# Mutating a minibinder against a Vibrio Tae4 family amidase

The target was a T6SS effector amidase Tae4 family protein from the Vibrio harveyi group.

Target sequence (possibly one domain of the protein): MTIQLSTLIANYPTQSKEQLFSELKGEWPSLINEDNYNNTCAIRLSIALLKSGIKIPAQYREAISGENDNLIIKVKTMSDFLTDTLGAPFWGMSKQPGQTLDLATTVPGPGILAYHVKWKNATGHFDLWDGQRFIGTGNSEHVKEGYELTLWQLN

Starting binder sequence: MKAKVSPRVKKRLKEFAKRMKKILGPEIEFVLQIVDGRAKAAAFDANGLSMNFDQELEGISDEELSDALSRMRSALLGLFKIDPDDVDD

The predicted pose of the binder on its target:
Amino acid sequence: MTIQLSTLIANYPTQSKEQLFSELKGEWPSLINEDNYNNTCAIRLSIALLKSGIKIPAQYREAISGENDNLIIKVKTMSDFLTDTLGAPFWGMSKQPGQTLDLATTVPGPGILAYHVKWKNATGHFDLWDGQRFIGTGNSEHVKEGYELTLWQLN
Amino acid sequence: MKAKVSPRVKKRLKEFAKRMKKILGPEIEFVLQIVDGRAKAAAFDANGLSMNFDQELEGISDEELSDALSRMRSALLGLFKIDPDDVDD
Repeated sequence: MTIQLSTLIANYPTQSKEQLFSELKGEWPSLINEDNYNNTCAIRLSIALLKSGIKIPAQYREAISGENDNLIIKVKTMSDFLTDTLGAPFWGMSKQPGQTLDLATTVPGPGILAYHVKWKNATGHFDLWDGQRFIGTGNSEHVKEGYELTLWQLN
Repeated sequence: MKAKVSPRVKKRLKEFAKRMKKILGPEIEFVLQIVDGRAKAAAFDANGLSMNFDQELEGISDEELSDALSRMRSALLGLFKIDPDDVDD
């Protein structure tokens, strides 16, 4: 599968969780306070992929938008989907929490950048990375407290 | 099915690993393996800082391989704070 990063960025939802869930309609507004829906990064990436013409197969489905659009909710499930679809991440690193990084020089290129932060129950987070900054809800200050980074490089 | 890696690609990877071991020095361990048609490389220091790479080799052109190796080199030099002007390669 080949996809342009610029297309993903153009389709990546950046509005608030409340606004996003309202726009998805159906049962989505009632899910705003549910624990399983606190981390929206996989939902946002699912939407970006779908709007970019990349269907998510039913085996990864964790939620539905509209009649036929499968969405992924869990970071682990999205990581599995990206690996199965894009291949193994080109780059990764491990560090001690609190070690300072200059992300623009440390990350070797743009793409989908994931990081894990121990104090959030080792919950992963990912976002689109344009080579200089996160596009969505990624947070460089949280990366300082991260211990693992992973990149699926895109052009 | 295992992807086959040409002798030319293997030779380039071995030469790259040799150069990186010299550049990174004895305080940083560097390994590179070819596993199932992929180049898997990693560097580690004693403080828990590490970096790894995984490059598909099937059908790779000379230009693609050069680009991947250049990106690996640049990322490793940056992470371990090695001045590229101090490197003779």

All structures and binding effects here were computed, not measured, so they may be mistaken.

## 1. p.Met51Ala

Met51, on the binder's third strand, rested against target Trp91. Shortening it to alanine was predicted to strengthen binding, and the mutant became the working design.

Ala51 only grazed target Trp91, Gly92 and Met93, but binder Leu49 now reached target Gln99, and binder Ala75 met target Pro108. Removing a long side chain may have let the surrounding surfaces settle closer together.

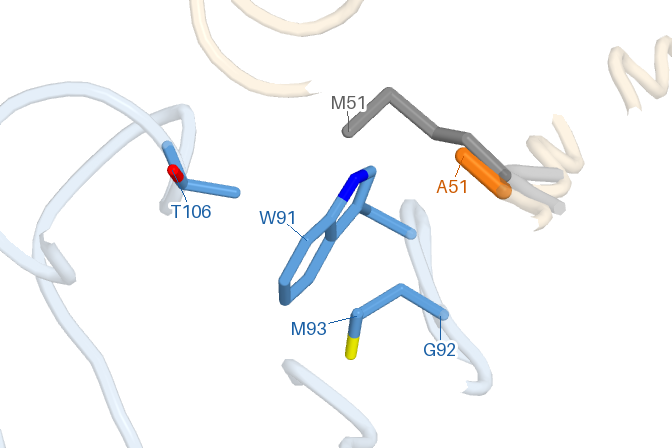
p.Met51Ala beside target Trp91, Gly92, Met93 and Thr106, with the old side chain gray, the new one orange and target residues blue. The close-ups each come from a single predicted structure, whose polar contacts are dashed; some don't hold up in repeat predictions, and the text doesn't count them.

## 2. p.Leu79Met

Leu79, in the binder's second helix, made only glancing contact with target Met93, Leu101 and Thr106. The methionine mutant was superior by the score and took over as the working design, now carrying p.Met51Ala + p.Leu79Met.

Met79 nestled against target Met93 and Thr106, and binder Asn47 gained a backbone hydrogen bond to target Gln99. An unbranched, flexible side chain may have fitted this partly nonpolar patch more easily than leucine's forked end.

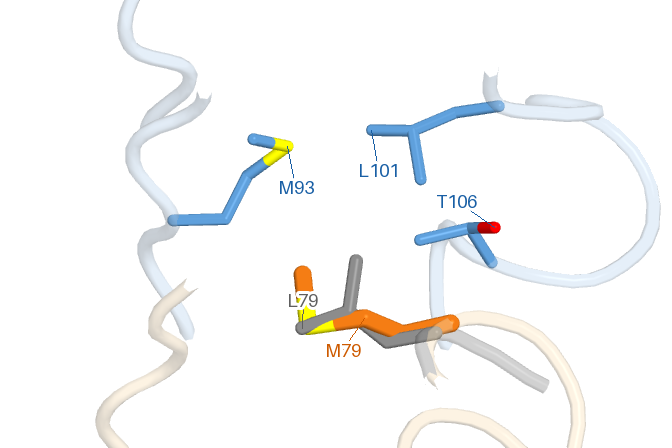
p.Leu79Met with target Met93, Leu101 and Thr106.

## 3. p.Ala68Leu

Ala68, also in the second helix, just brushed target Phe90. The predicted effect of leucine here was negative, so alanine stayed.

Leu68 did lie against Phe90, but binder Met72 lost its own contact with that ring. The larger side chain probably crowded a spot that was already served, exchanging one hydrophobic contact for another.

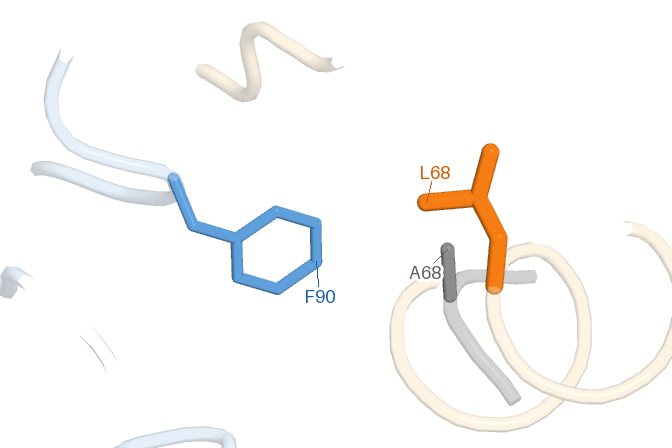
p.Ala68Leu next to target Phe90.

## 4. p.Arg71Tyr

From the same helix, Arg71 leaned on target Phe90 and Gln153 and hydrogen-bonded to the latter. Tyrosine was predicted to be harmful and was not kept.

Tyr71 touched both residues and added target Pro108, but the hydrogen bond to Gln153 disappeared, as did the one from binder Asn47 to target Gln99. A stiff ring may be less able than a long, flexible cation to follow Phe90 while presenting a polar tip to Gln153.

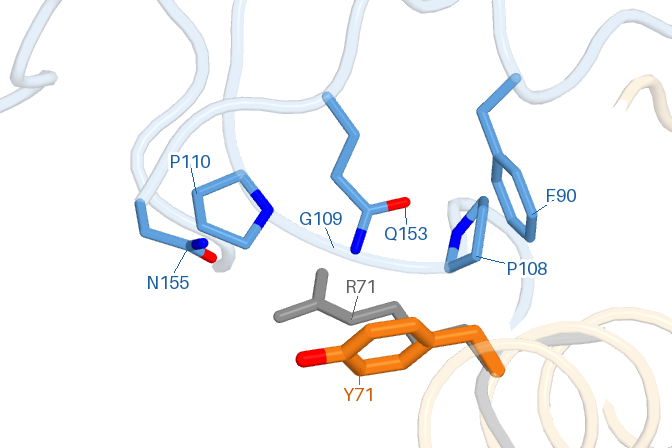
p.Arg71Tyr among target residues including Phe90, Pro108 and Gln153.

## 5. p.Leu13Val

Leu13 sat in the binder's first helix, with no lasting contact to the target. Valine was predicted to be harmless but no improvement, and the working design was unchanged.

Val13 stayed clear of the target too. Losing one carbon away from the interface apparently mattered little to the modelled complex.

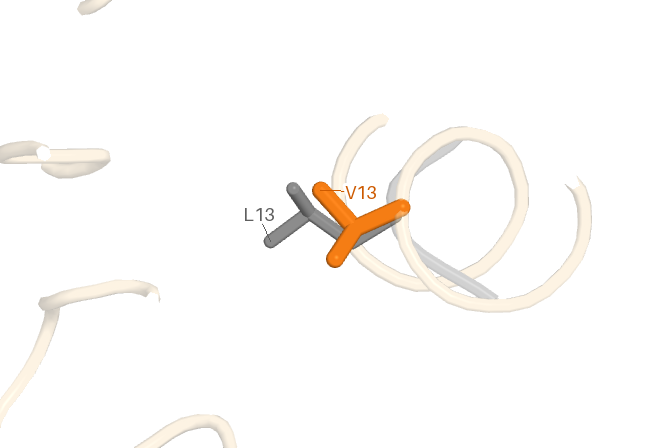
p.Leu13Val, with no target residue near enough to show.

## 6. p.Gly78Ser

Gly78, in the second helix, skimmed Thr105 and Thr106 on a helix of the target. With serine, the predicted effect was neutral, and glycine was retained.

Ser78 pressed against both threonines and hydrogen-bonded to each, while binder Ala75 lost touch with target Pro108. That loss may have offset the gain. Exposed hydroxyls also bond well to water, so pairing them with each other often yields little.

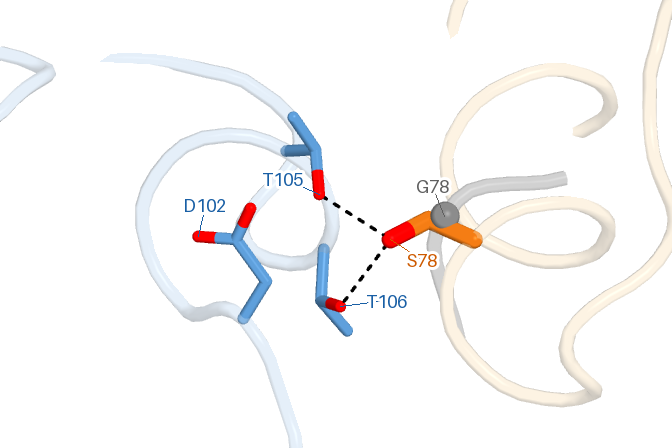
p.Gly78Ser with target Asp102, Thr105 and Thr106.

## 7. p.Met1Arg

Met1, at the binder's N-terminus, had no persistent partner on the target. The arginine mutant was about level by the score and was set aside.

Arg1 found no partner either, so the added positive charge presumably had nothing nearby to act on.

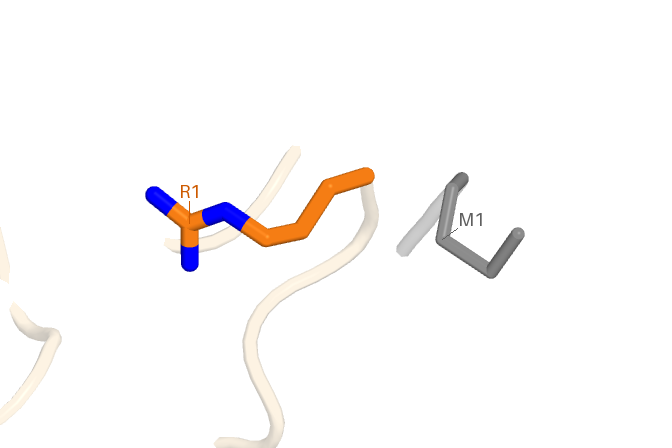
p.Met1Arg, too far from the target for any of its residues to appear.

## 8. p.Met79Tyr

The working design's Met79 lay against target Met93 and Thr106. Replacing it with tyrosine was predicted to weaken binding greatly, so methionine remained.

Tyr79 held on to Met93 but not Thr106. Binder Asn47 also lost its hydrogen bond to target Gln99, and binder Ala75 its contact with target Pro108. The bulky ring probably did not fit and shifted the helix against the target.

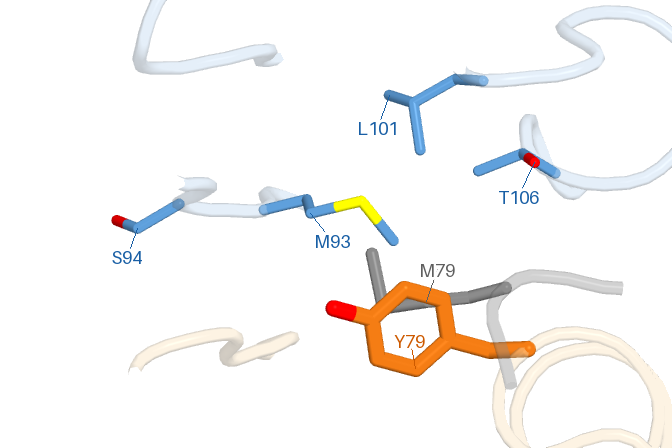
p.Met79Tyr with target Met93, Ser94, Leu101 and Thr106.

## 9. p.Ile28Val

Ile28 belonged to a binder loop and did not consistently reach the target. Trimming it to valine had essentially no predicted effect, and the mutation was not carried forward.

Val28 was likewise out of contact. Both side chains are hydrophobic and beta-branched, so the loop probably changed little.

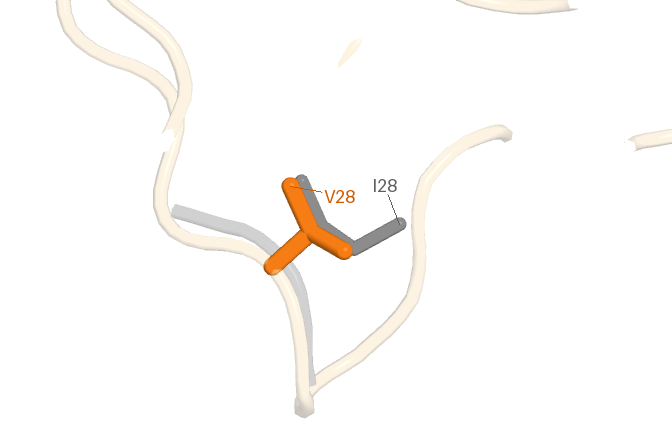
p.Ile28Val, with no target residue in range.

## 10. p.Phe53Glu

Phe53, on the binder's third strand, sat against the target's aromatic pair, Phe90 and Trp91. Glutamate was far inferior by the score and was discarded.

The mutant could not be placed reliably on the target, so its contacts are unknown. A likely cause was the exchange of a nonpolar ring for a carboxylate, which is costly to pull out of water and onto an aromatic surface.

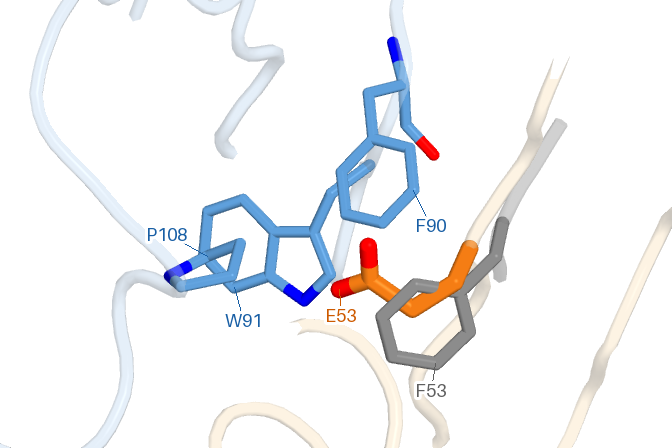
p.Phe53Glu, overlaid on the working design's pose, with target Phe90, Trp91 and Pro108.

## 11. p.Phe53Trp

Here the same Phe53, bearing on target Phe90 and Trp91, became tryptophan. The predicted effect was negative, and phenylalanine stayed.

Trp53 kept both partners. Binder Ala51 came up against target Met93, while binder Met79 slipped off target Thr106. The larger indole offered suitable chemistry but seems to have needed more room, disturbing the fit nearby.

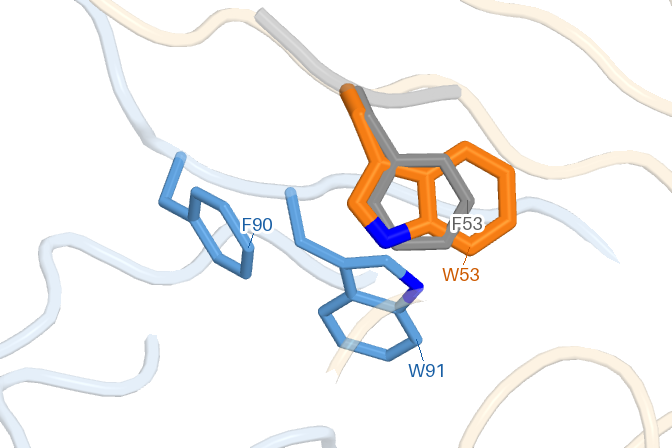
p.Phe53Trp against target Phe90 and Trp91.

## 12. p.Phe53His

Histidine was also tried in place of Phe53, next to target Phe90 and Trp91. It was predicted to be very harmful and was rejected.

His53 still touched both rings, so the contacts alone did not explain the drop. Imidazole is smaller and more polar than a phenyl ring. Together with glutamate and tryptophan, it suggested that this site needs a nonpolar group of about phenylalanine's size.

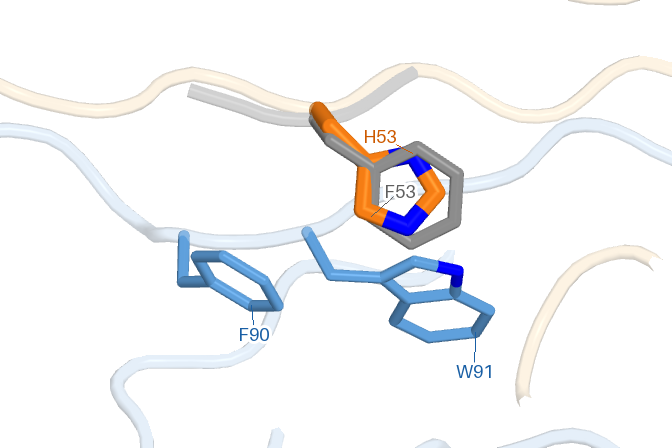
p.Phe53His against target Phe90 and Trp91.

## 13. p.Asn47Gly

Asn47, in the binder loop leading into the third strand, made a backbone hydrogen bond to target Gln99. Glycine was predicted neither to strengthen nor to weaken binding, and asparagine was kept.

Gly47 lacked that bond and made only faint contact with target Gln96. The bond therefore seemed dispensable, and its loss alone is a poor explanation for the setbacks in other mutants.

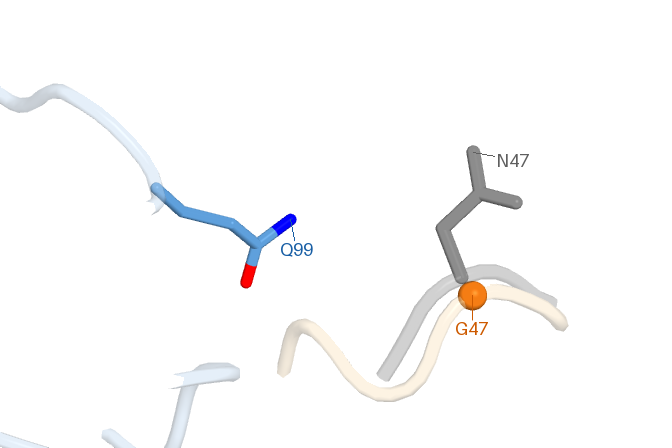
p.Asn47Gly near target Gln99.

## 14. p.Met79Thr

Binder Met79, in contact with target Met93 and Thr106, was changed to threonine. The mutant was roughly equal by the score, leaving the working design as it was.

Thr79 scarcely reached either residue, and binder Asn47 lost its bond to target Gln99. Close packing at position 79 was thus apparently optional, and the contacts did not explain why threonine matched methionine when leucine had not. Avoiding crowding may matter more here than filling space.

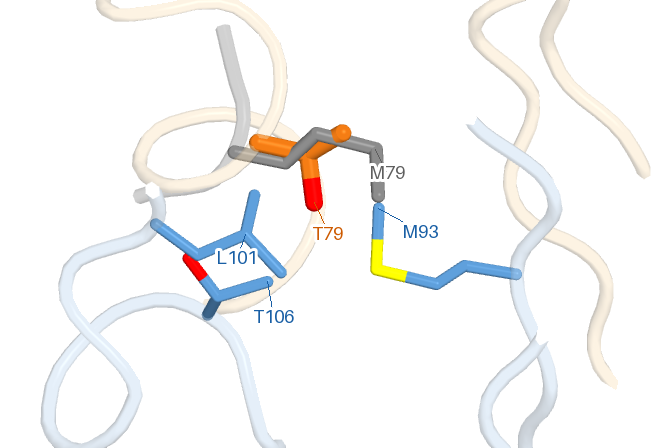
p.Met79Thr with target Met93, Leu101 and Thr106.

## 15. p.Arg71Lys

Binder Arg71, which lay along target Phe90 and Gln153 and hydrogen-bonded to Gln153, became lysine. The swap was predicted to be harmless, though without enough benefit to be adopted.

Lys71 preserved the Phe90 contact and the hydrogen bond, while no longer lying as closely against Gln153. Unlike tyrosine, it shares arginine's flexible stem and charged tip, which probably let it do the same job.

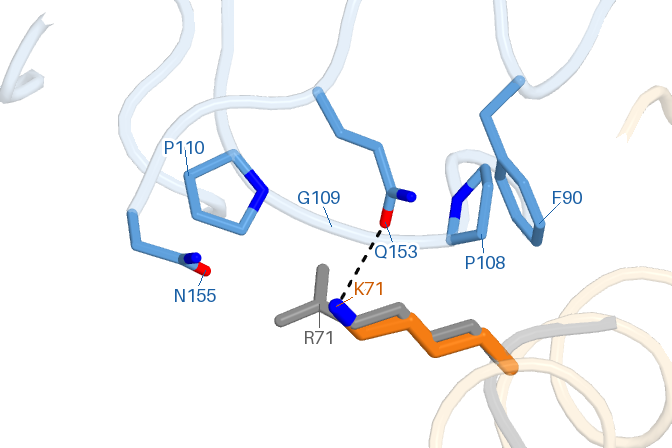
p.Arg71Lys among target residues including Phe90, Pro108 and Gln153.

## 16. p.Asp54Phe

Asp54, on the third strand, touched target Ala88 and shared a backbone-to-backbone hydrogen bond with target Phe90. Phenylalanine was predicted to weaken binding and was dropped.

Phe54 kept both interactions, but binder Met79 lost target Thr106 and binder Asn47 lost target Gln99. The local contacts gave no clear cause. Possibly the ring added bulk without finding a new partner and nudged the binder out of position.

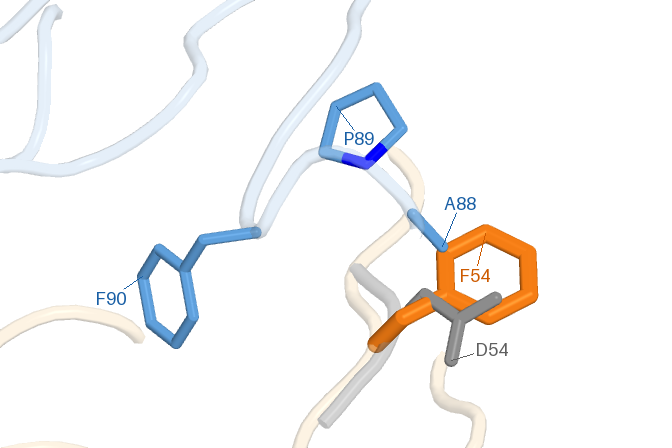
p.Asp54Phe with target Ala88, Pro89 and Phe90.

## 17. p.Gly48Leu

Gly48, early in the third strand, lightly touched target Ser94, Lys95, Gln96 and Gln99. The predicted effect of leucine was negligible, so glycine stayed.

Leu48 settled against Gln96. Meanwhile, binder Asn47 and Arg71 lost their hydrogen bonds to target Gln99 and Gln153, respectively, and binder Met79 left target Thr106. Either the new contact compensated, or none of these interactions counted for much on its own.

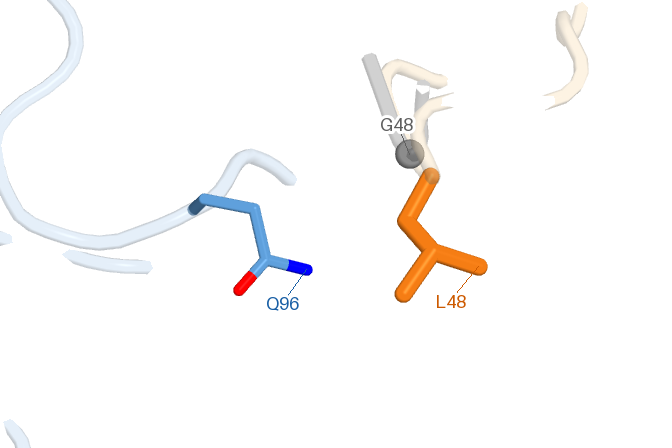
p.Gly48Leu beside target Gln96.

## The final design

The best design overall was p.Met51Ala + p.Leu79Met. It was far superior to the starting binder by the score, and its interface was predicted with confidence.

Final binder sequence: MKAKVSPRVKKRLKEFAKRMKKILGPEIEFVLQIVDGRAKAAAFDANGLSANFDQELEGISDEELSDALSRMRSALLGMFKIDPDDVDD

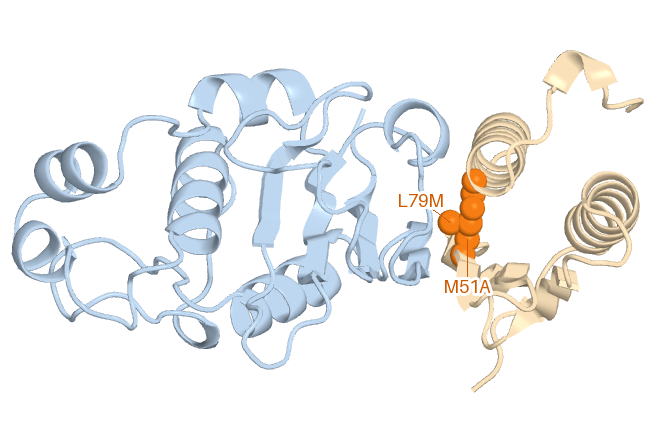
The whole final complex, with the target pale blue, the binder pale orange and the side chains changed by p.Met51Ala + p.Leu79Met as orange spheres.

## What this target wants from a binder

The predictions favored a binder strand paired with the target strand running from Phe90 to Lys95. Binder Ser50, Asn52 and Asp54 made backbone hydrogen bonds to target Ser94, Gly92 and Phe90, respectively, while binder Leu49 lay against target Lys95 and Leu101. Along this strand, the preference was for small alanine over methionine at 51, aspartate over phenylalanine at 54 and, above all, phenylalanine at 53, facing target Phe90 and Trp91.

The binder's second helix supplied most of the rest. Arg71 and Met72 covered target Phe90, Ala75 met target Pro108, and Met79 reached target Met93 and Thr106. Just past the helix, binder Lys81 hydrogen-bonded to target Thr100. The predictions favored a small residue at 68, flexible arginine or lysine at 71 near target Gln153, and methionine or threonine at 79.

The changes to avoid, by these predictions, were a charged, polar or oversized group at 53, aromatic rings at 54, 71 and 79, and extra bulk at 68. Extra contacts at 48 and 78 brought no net gain, and neither did the changes away from the interface. The modelled target favored a well-seated strand and helix over added side-chain bulk.